Side-chain substitutions in a minibinder against an ASCH domain-containing protein

The surface covered by the binder lay across helices and loops of an ASCH domain-containing protein from Alphaproteobacteria, and it mixed aromatic, sulfur-containing and charged side chains.

Target sequence: MKALTLWQPWASLVIAGAKPYEFRSWRPPASLIGQRIVIHAAARKVDREEACWLWTLLMDRHHSEQERIAAAETCLHADIAIPILERGFMDGLEPLPLAAALGTAIVGEPRLGTRIAEEFGVPRANDSDRDSHANLGWPMLDIEPWPEPIPMRGKQGLWNWPDPADFIGDLS

The starting minibinder had 83 residues: MKIYYKLYIKPIPGSDYVRIVLVRIRDDGEKVEIDLYLSVKVPKSLVDKAKKIVEKLMEEMAKNGGKVPKEVVEEILRKLAEE

Folding the sequences together gives this model.
């Protein structure tokens, strides 16, 4: 099974269903489409200012059209995302897991990021130039979060799960 | 360029405390930048007083000439939370 490592808060946002698309500049391997992957949270500490920035964009009322567009460009479901983001920057809450596998999702057929953004409320860009440079959104389908994260180090990109070198005596 | 602040009051579940969050927003019409300025816990009984203090500080910061050091604000709010 393949695994994908994401920085927090993005890994938790995916596994909670707040982030229905993972954006990449390349397509998943064709053999991965329709297959289940492990969603892994990197060891990198949560960027508290980034978590606060995302949270503020998604909270009630926007002050300007630019704020509204910026919020839509996140392509997040605000009601699910907000409590997760709070764990990324507010003291006294359970922190987001780091260096751990969180659960699984099925990789769907990639879609143009500009089309996904329009569905979230970003105004249609004026032309095909934006489409030619758009990232691809990988649908994160049939999400299965685990009750407990499995501590382990991750790797860049797609990697083979489980990697015996990354945890010892797991699966007794 | 518009520079303004948003004040949020978030209950802490199962607690007599709330969290006061102050963010700074800079909007130049093309992009929005958002920075965390202040995040402190205060007792629910002191929320109105703390809010007034933070709102006065927001007015001074917006003027650019009457800045209060962030450390002073955090100390005042922390002392209120310890009562």
């Amino acid at each position: 099974m393949k695994a994908l490592t994401l920085w927090q808060p993005w890994a938790s946002l995916v596994i909670a269903g707040a982030k229905p698309y993972e954006f990449r500049s390349w397509r998943p391997p064709a053999s991965l489409i329709g297959q289940r992957i492990v969603i892994h949270a990197a060891a990198r500490k949560v960027d508290r200012e980034e978590a606060c920035w995302l949270w503020t964009l998604l909270m009630d009322r926007h002050h300007s059209e630019q704020e509204r567009i910026a919020a839509a460009e996140t392509c997040l479901h605000a009601d699910i995302a907000i409590p997760i983001l709070e764990r990324g920057f507010m003291d006294g809450l359970e922190p987001l897991p780091l260096a751990a596998a969180l659960g699984t999702a099925i990789v769907g057929e990639p879609r143009l990021g500009t089309r996904i953004a329009e569905e979230f409320g970003v105004p249609r860009a004026n032309d095909s130039d934006r489409d030619s440079h758009a990232n691809l959104g990988w649908p994160m389908l049939d999400i299965e979060p685990w009750p407990e994260p499995i501590p382990m180090r991750g790797k860049q990109g797609l990697w083979n799960w489980p990697d015996p070198a990354d945890f010892i005596g797991d699966l007794s | 360029m518009k520079i303004y602040y948003k004040l949020y009051i978030k209950p802490i579940p199962g607690s007599d405390y709330v969290r006061i969050v102050l963010v700074r927003i800079r909007d130049d019409g093309e992009k929005v930048e958002i920075d965390l300025y202040l995040s402190v816990k205060v007792p629910k009984s002191l929320v109105d007083k703390a809010k007034k203090i933070v709102e006065k500080l927001m007015e001074e910061m917006a003027k650019n000439g009457g800045k209060v050091p962030k450390e002073v604000v955090e100390e005042i709010l922390r002392k209120l939370a310890e009562e």

All structures and binding outcomes here were predicted by computation, and none was measured. Each candidate was made from the best design so far, called the template, and compared with it.

Candidate 1 changed I to M at position 34, in the binder's third strand. The starting design had no reliable placement on the target, so I34 had no assignable contacts. The candidate ranked higher and became the template. M34 rested against target W53 and T56, perhaps because its flexible, unbranched chain fitted there more readily than isoleucine.

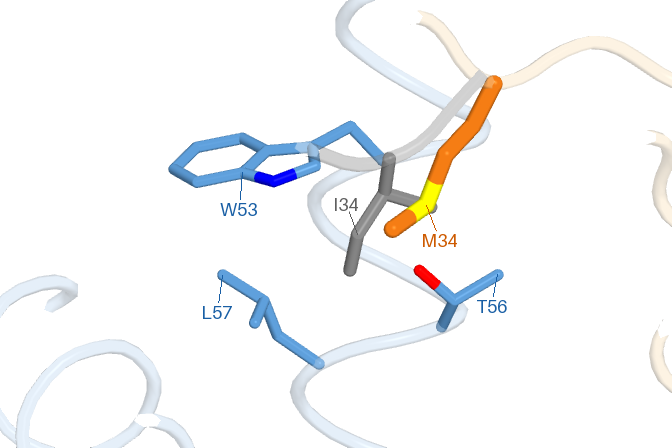
I to M at position 34 near target W53, T56 and L57, with the old side chain gray, the new one orange and target residues blue. Here and below, any dashes link polar atoms that lie close in one sampled model; a bond that most other predictions lack is treated as absent in the text.

Candidate 2 combined V to I at position 23, in the second strand, with M to H at position 34. V23 had touched target C52 and T56, and M34 target W53 and T56. The pair was predicted to boost binding greatly and was carried forward. I23 now met target C52 and W55, while H34 lay against C52, W53 and T56 and made a backbone hydrogen bond to target E49. Binder R26 lost a salt bridge to E49, but binder D35 no longer crowded that like charge. A closer fit around C52 may explain the gain, though neither substitution was tested alone.

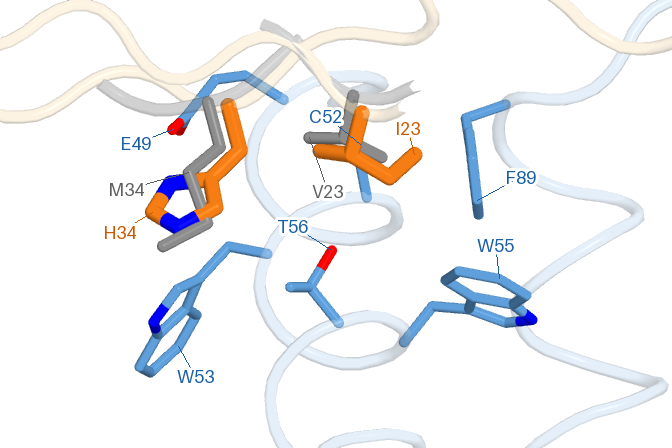
M to H at position 34 and V to I at position 23, with target E49, C52, W53, W55 and T56.

Candidate 3 changed Y to L at position 8, in the first strand, and D to Y at position 35. Y8 had contacted target W55, T56, M59 and D60, hydrogen bonding to the last, while D35 had grazed target C52. It ranked far lower and was set aside. No dependable pose emerged. Leucine lacks tyrosine's ring and hydroxyl, a plausible cost, but the added bulk at position 35 could also have mattered.

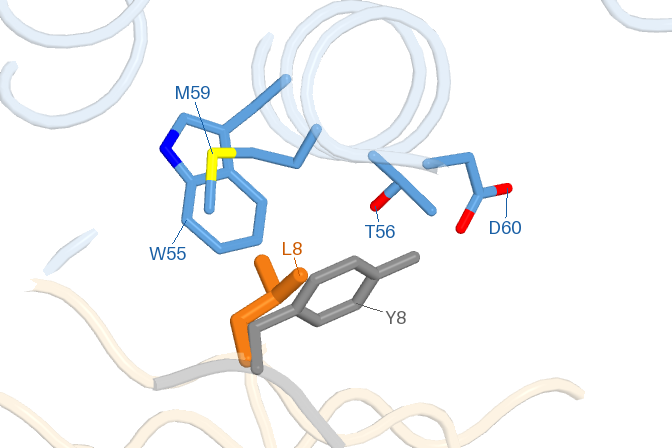
Y to L at position 8, overlaid on the template's pose beside target W55, T56, M59 and D60.

Candidate 4 carried R to A at position 19, I to M at position 23 and H to F at position 34. R19 had brushed target M90 and L93, I23 had met C52 and W55, and H34 had engaged E49, C52, W53 and T56. The combination underperformed in silico and was dropped. The binder shifted, placing A19 on target M90, M23 on C52, W53 and T56, and F34 on E49 and W53. Binder Y4 and K6 reached target H63, while binder V21 and L36 lost their hold on target M90, and L36 on F89 too. The new contacts apparently did not make up for the old.

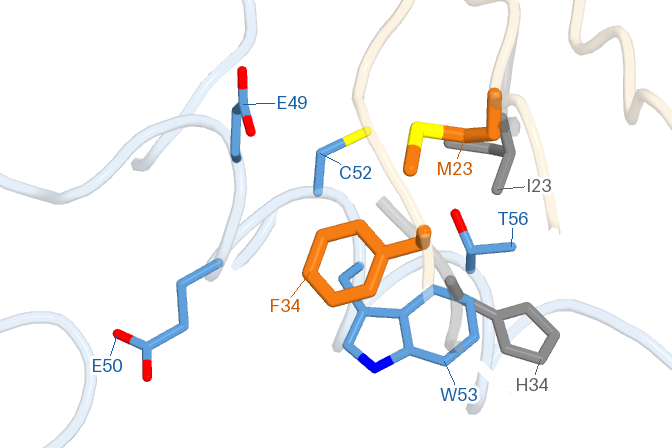
H to F at position 34 and I to M at position 23, with the template overlaid on the new pose near target E49, C52, W53 and T56.

Candidate 5 changed K to R at position 10 and E to R at position 33. K10 had formed a salt bridge with target E86, and E33 had lightly touched target E49. These substitutions were expected to help, and both entered the template. R10 kept the bridge and also lay against target W55 and M59. R33 paired with E49, as did binder R26, although binder D35 again came close to that acid. Arginine's broad, flat end group and the charge reversal near E49 could each have contributed.

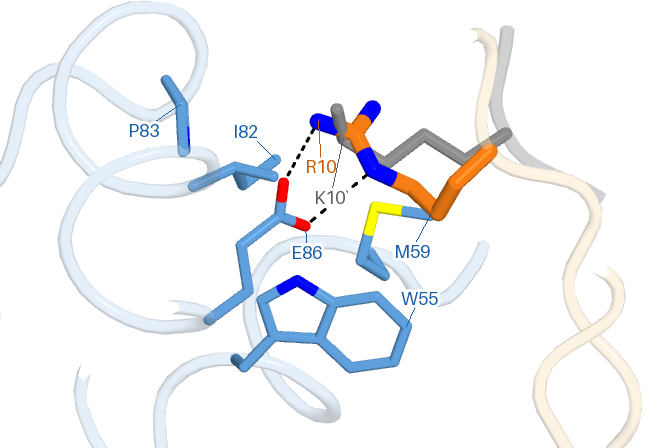
K to R at position 10, with target W55, M59, I82 and E86.

Candidate 6 paired H to V at position 34 with A to E at position 81. H34 had covered target C52, W53 and T56, whereas A81, in the binder's second helix, had no persistent target contact. It ranked lower, so the template stood. V34 reached C52 and W53 but not T56, E81 stayed out of contact, and binder R26 lost its bridge to target E49. Valine may have been too short for this patch.

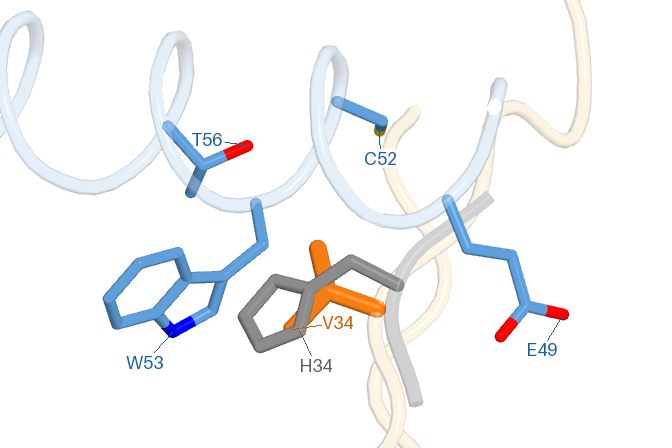
H to V at position 34, with target E49, C52, W53 and T56.

Candidate 7 changed R to W at position 10, R to M at position 19 and R to D at position 26. R10 had engaged target W55, M59 and E86, R19 had skimmed M90, G92 and L93, and R26 had bridged to E49. The set was predicted to weaken binding sharply and was not kept. The binder could not be placed with confidence. Removing positive charges opposite E86 and E49, and adding an acid near the latter, was a likely cause.

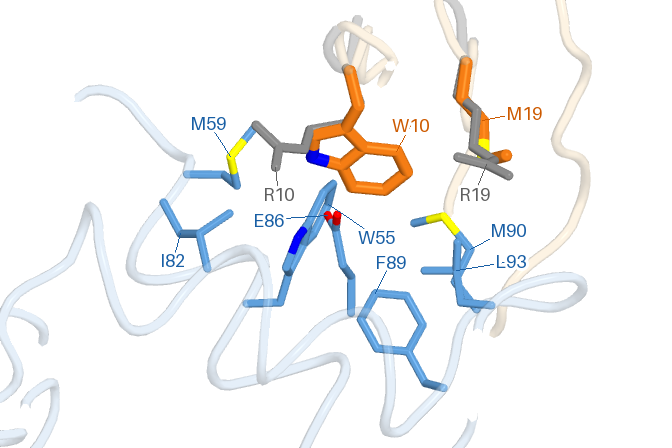
R to W at position 10 and R to M at position 19, overlaid on the template's pose near target W55, M59, E86, M90 and L93.

Candidate 8 introduced I to L at position 23 and S to M at position 39. I23 had contacted target C52, W55 and F89, while S39 had scarcely reached target M90. The pair was expected to hurt and was left behind. M39 settled against M90, but L23 kept only C52 and W55. Binder V21 also lost target W55, and binder L36 lost M90, suggesting that the new shapes disturbed neighboring packing.

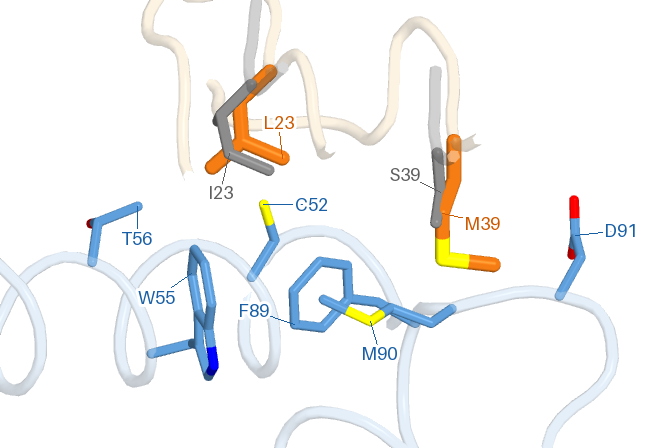
I to L at position 23 and S to M at position 39, with target C52, W55, F89 and M90.

Candidate 9 combined R to N at position 10, I to Y at position 23 and R to K at position 33. R10 and R33 had bridged to target E86 and E49 respectively, R10 also touching W55 and M59, and I23 had met C52, W55 and F89. It ranked far below the template, which was retained. Its pose was too uncertain to read. Asparagine cannot form a salt bridge, and tyrosine may have overfilled the space beside W55.

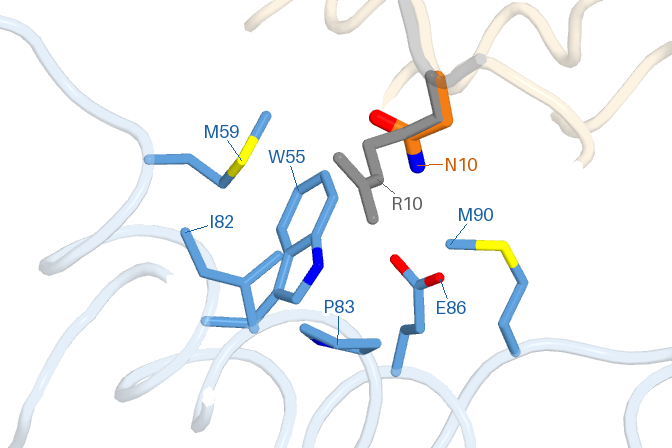
R to N at position 10, overlaid on the template's pose near target W55, M59, I82 and E86.

Candidate 10 changed Y to E at position 17, S to L at position 39 and K to D at position 51. Of the old residues, only S39 had a steady target contact, a faint one with M90. The candidate outperformed the template in silico and replaced it. L39 packed against M90, while E17 and D51 remained out of contact. Binder R19 gained target L93, though binder R26 lost target E49 and binder L36 lost M90. Hydrophobic contact through L39 was a plausible benefit, but its effect was not separated from the added negative charge.

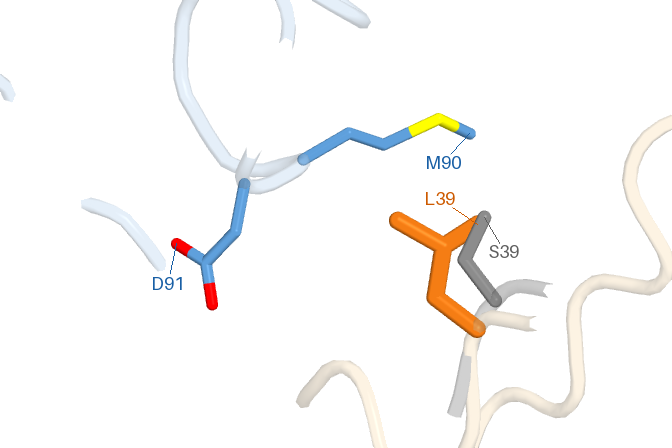
S to L at position 39, with target M90 and D91.

Candidate 11 carried R to Y at position 10 and I to F at position 23. R10 had spanned target W55, M59 and E86, and I23 had sat against C52 and W55. Predicted binding diminished greatly, and neither substitution was adopted. No trustworthy pose remained. Loss of the charge facing E86, crowding by the aromatic rings, or both could account for this.

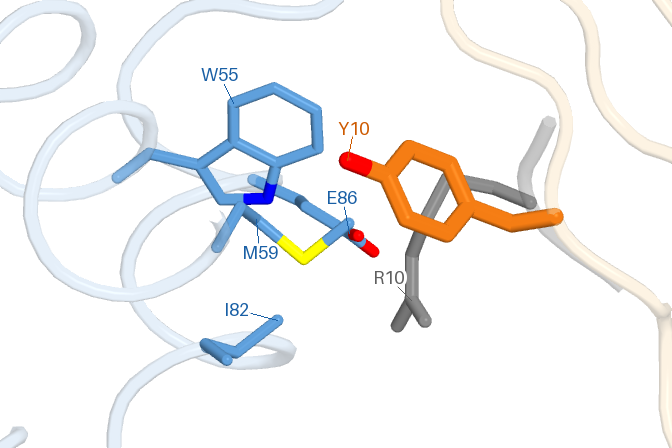
R to Y at position 10, overlaid on the template's pose beside target W55, M59, I82 and E86.

Candidate 12 changed I to A at position 23 and L to A at position 36. I23 had touched target C52 and W55, and L36 target F89. This design ranked lower and was discarded. A36 still met F89, but A23 only grazed target T56. The lost hydrophobic packing probably outweighed the contacts that binder Y8 and R26 regained with target T56 and E49.

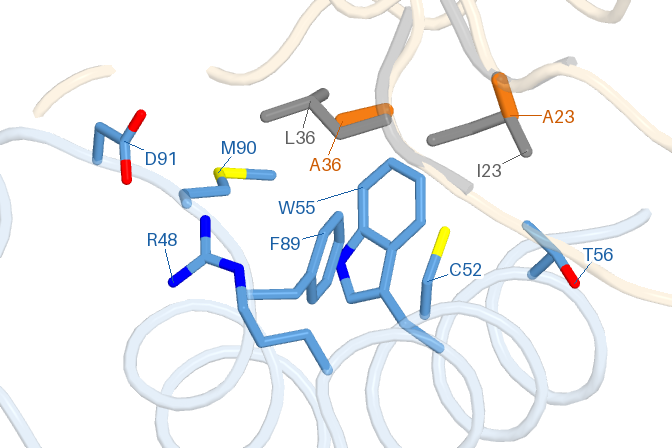
L to A at position 36 and I to A at position 23, with target C52, W55, T56, F89 and M90.

Candidate 13 made one substitution, V to A at position 21, where valine had rested on target W55 and M90. Its rank was essentially unchanged, and the template kept valine. A21 hardly reached either residue, but binder L36 gained M90 and binder Y8 added packing against target T56 and D60, possibly in compensation.

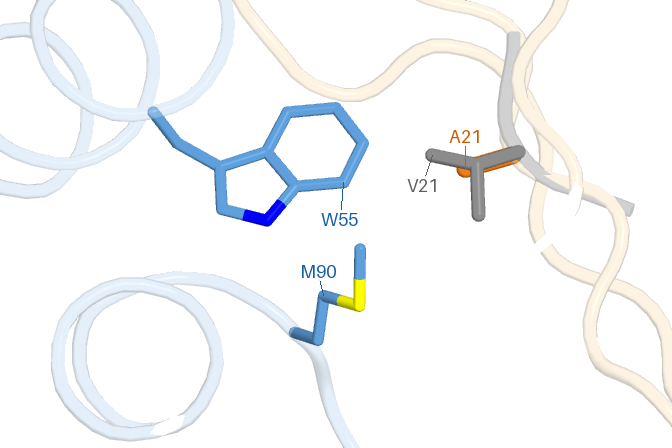
V to A at position 21, with target W55 and M90.

Candidate 14 joined Y to W at position 8 with R to V at position 10. Both old residues had lain on target W55 and M59, with Y8 hydrogen bonding to D60 and R10 bridging to E86. It underperformed by a wide margin in silico and was dropped. W8 packed against W55, M59 and D60 without the hydrogen bond, and V10 touched only W55. Binder R19 and R33 also lost target L93 and E49. Packing alone seemed unable to replace the polar interactions.

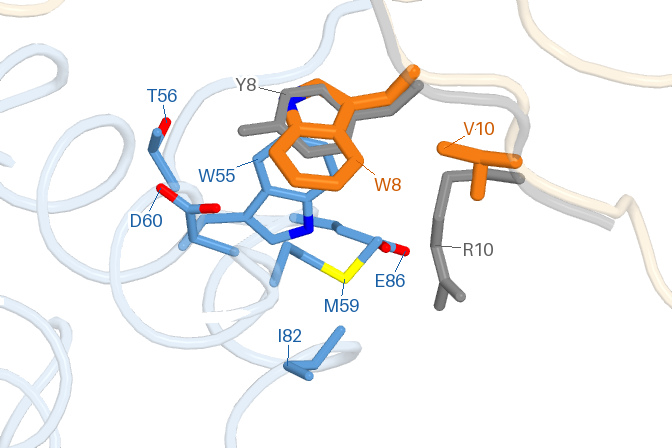
Y to W at position 8 and R to V at position 10, with target W55, M59, D60 and E86.

Candidate 15 changed R to K at position 10 and L to R at position 39. R10 had contacted target W55, M59 and E86, and L39 target M90. The pair was expected to hurt considerably, so the template stayed. K10 preserved the E86 bridge but lost W55 and M59. R39 touched M90 and hydrogen bonded to the backbone of target D91, while binder R19 lost target L93. Despite added contacts to target E49 and M90 elsewhere, reduced packing at position 10 or a charge beside the nonpolar M90 may have been costly.

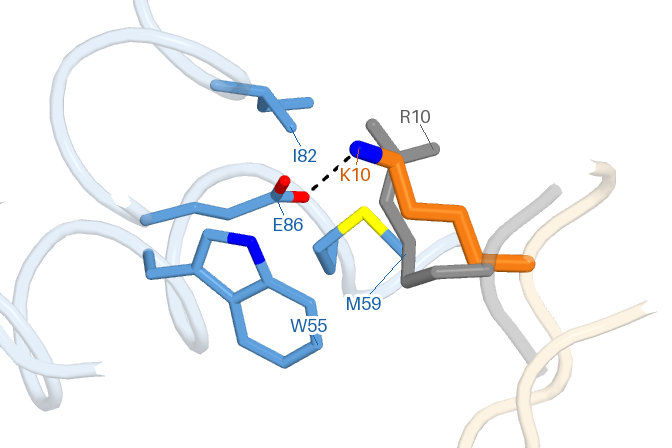
R to K at position 10, with target W55, M59, I82 and E86.

Candidate 16 changed K to L at position 6, where lysine had formed a salt bridge with target D60. Predicted binding stayed about level, and lysine was retained. L6 only brushed target T56 and D60, implying that this bridge contributed little.

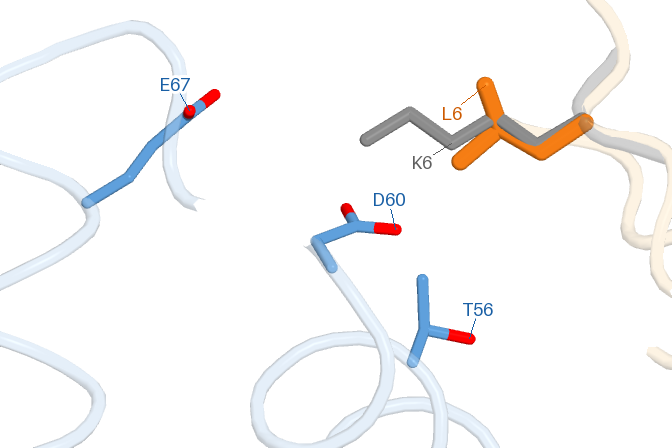
K to L at position 6, with target T56, D60 and E67.

The best design overall was candidate 10, which ranked far higher than the start and had a confidently predicted interface. It differed from the start in carrying R10, E17, I23, R33, H34, L39 and D51.

Final sequence: MKIYYKLYIRPIPGSDEVRIVLIRIRDDGEKVRHDLYLLVKVPKSLVDKADKIVEKLMEEMAKNGGKVPKEVVEEILRKLAEE

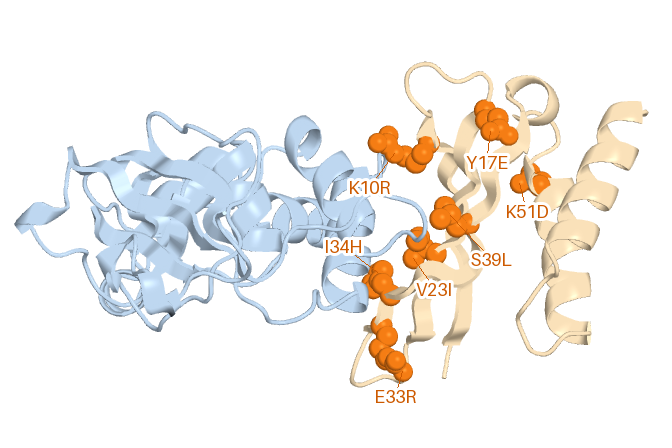
The whole final complex, with the target pale blue, the binder pale orange and side chains that differ from the start as orange spheres.

The predictions favored a binder whose strands covered the target's hydrophobic patch around W55 and offered polar partners to the surrounding acids. On the first strand, that meant tyrosine at position 8 and arginine at position 10, both lying on target W55 and M59 while reaching D60 and E86 respectively. Position 23 suited a medium, branched isoleucine against target C52 and W55, and position 34 a histidine across C52, W53 and T56. Arginine at position 33, opposite target E49, and leucines at positions 36 and 39, on target F89 and M90, completed the favored face. Positions 6 and 21 each tolerated the one substitution tried.

The predictions disfavored candidates that replaced binder Y8 or R10, put smaller, aromatic or differently shaped side chains in place of I23, exchanged H34 for valine or phenylalanine, or placed arginine at position 39. Because those substitutions came in combinations, the preferences at individual positions remained inferences.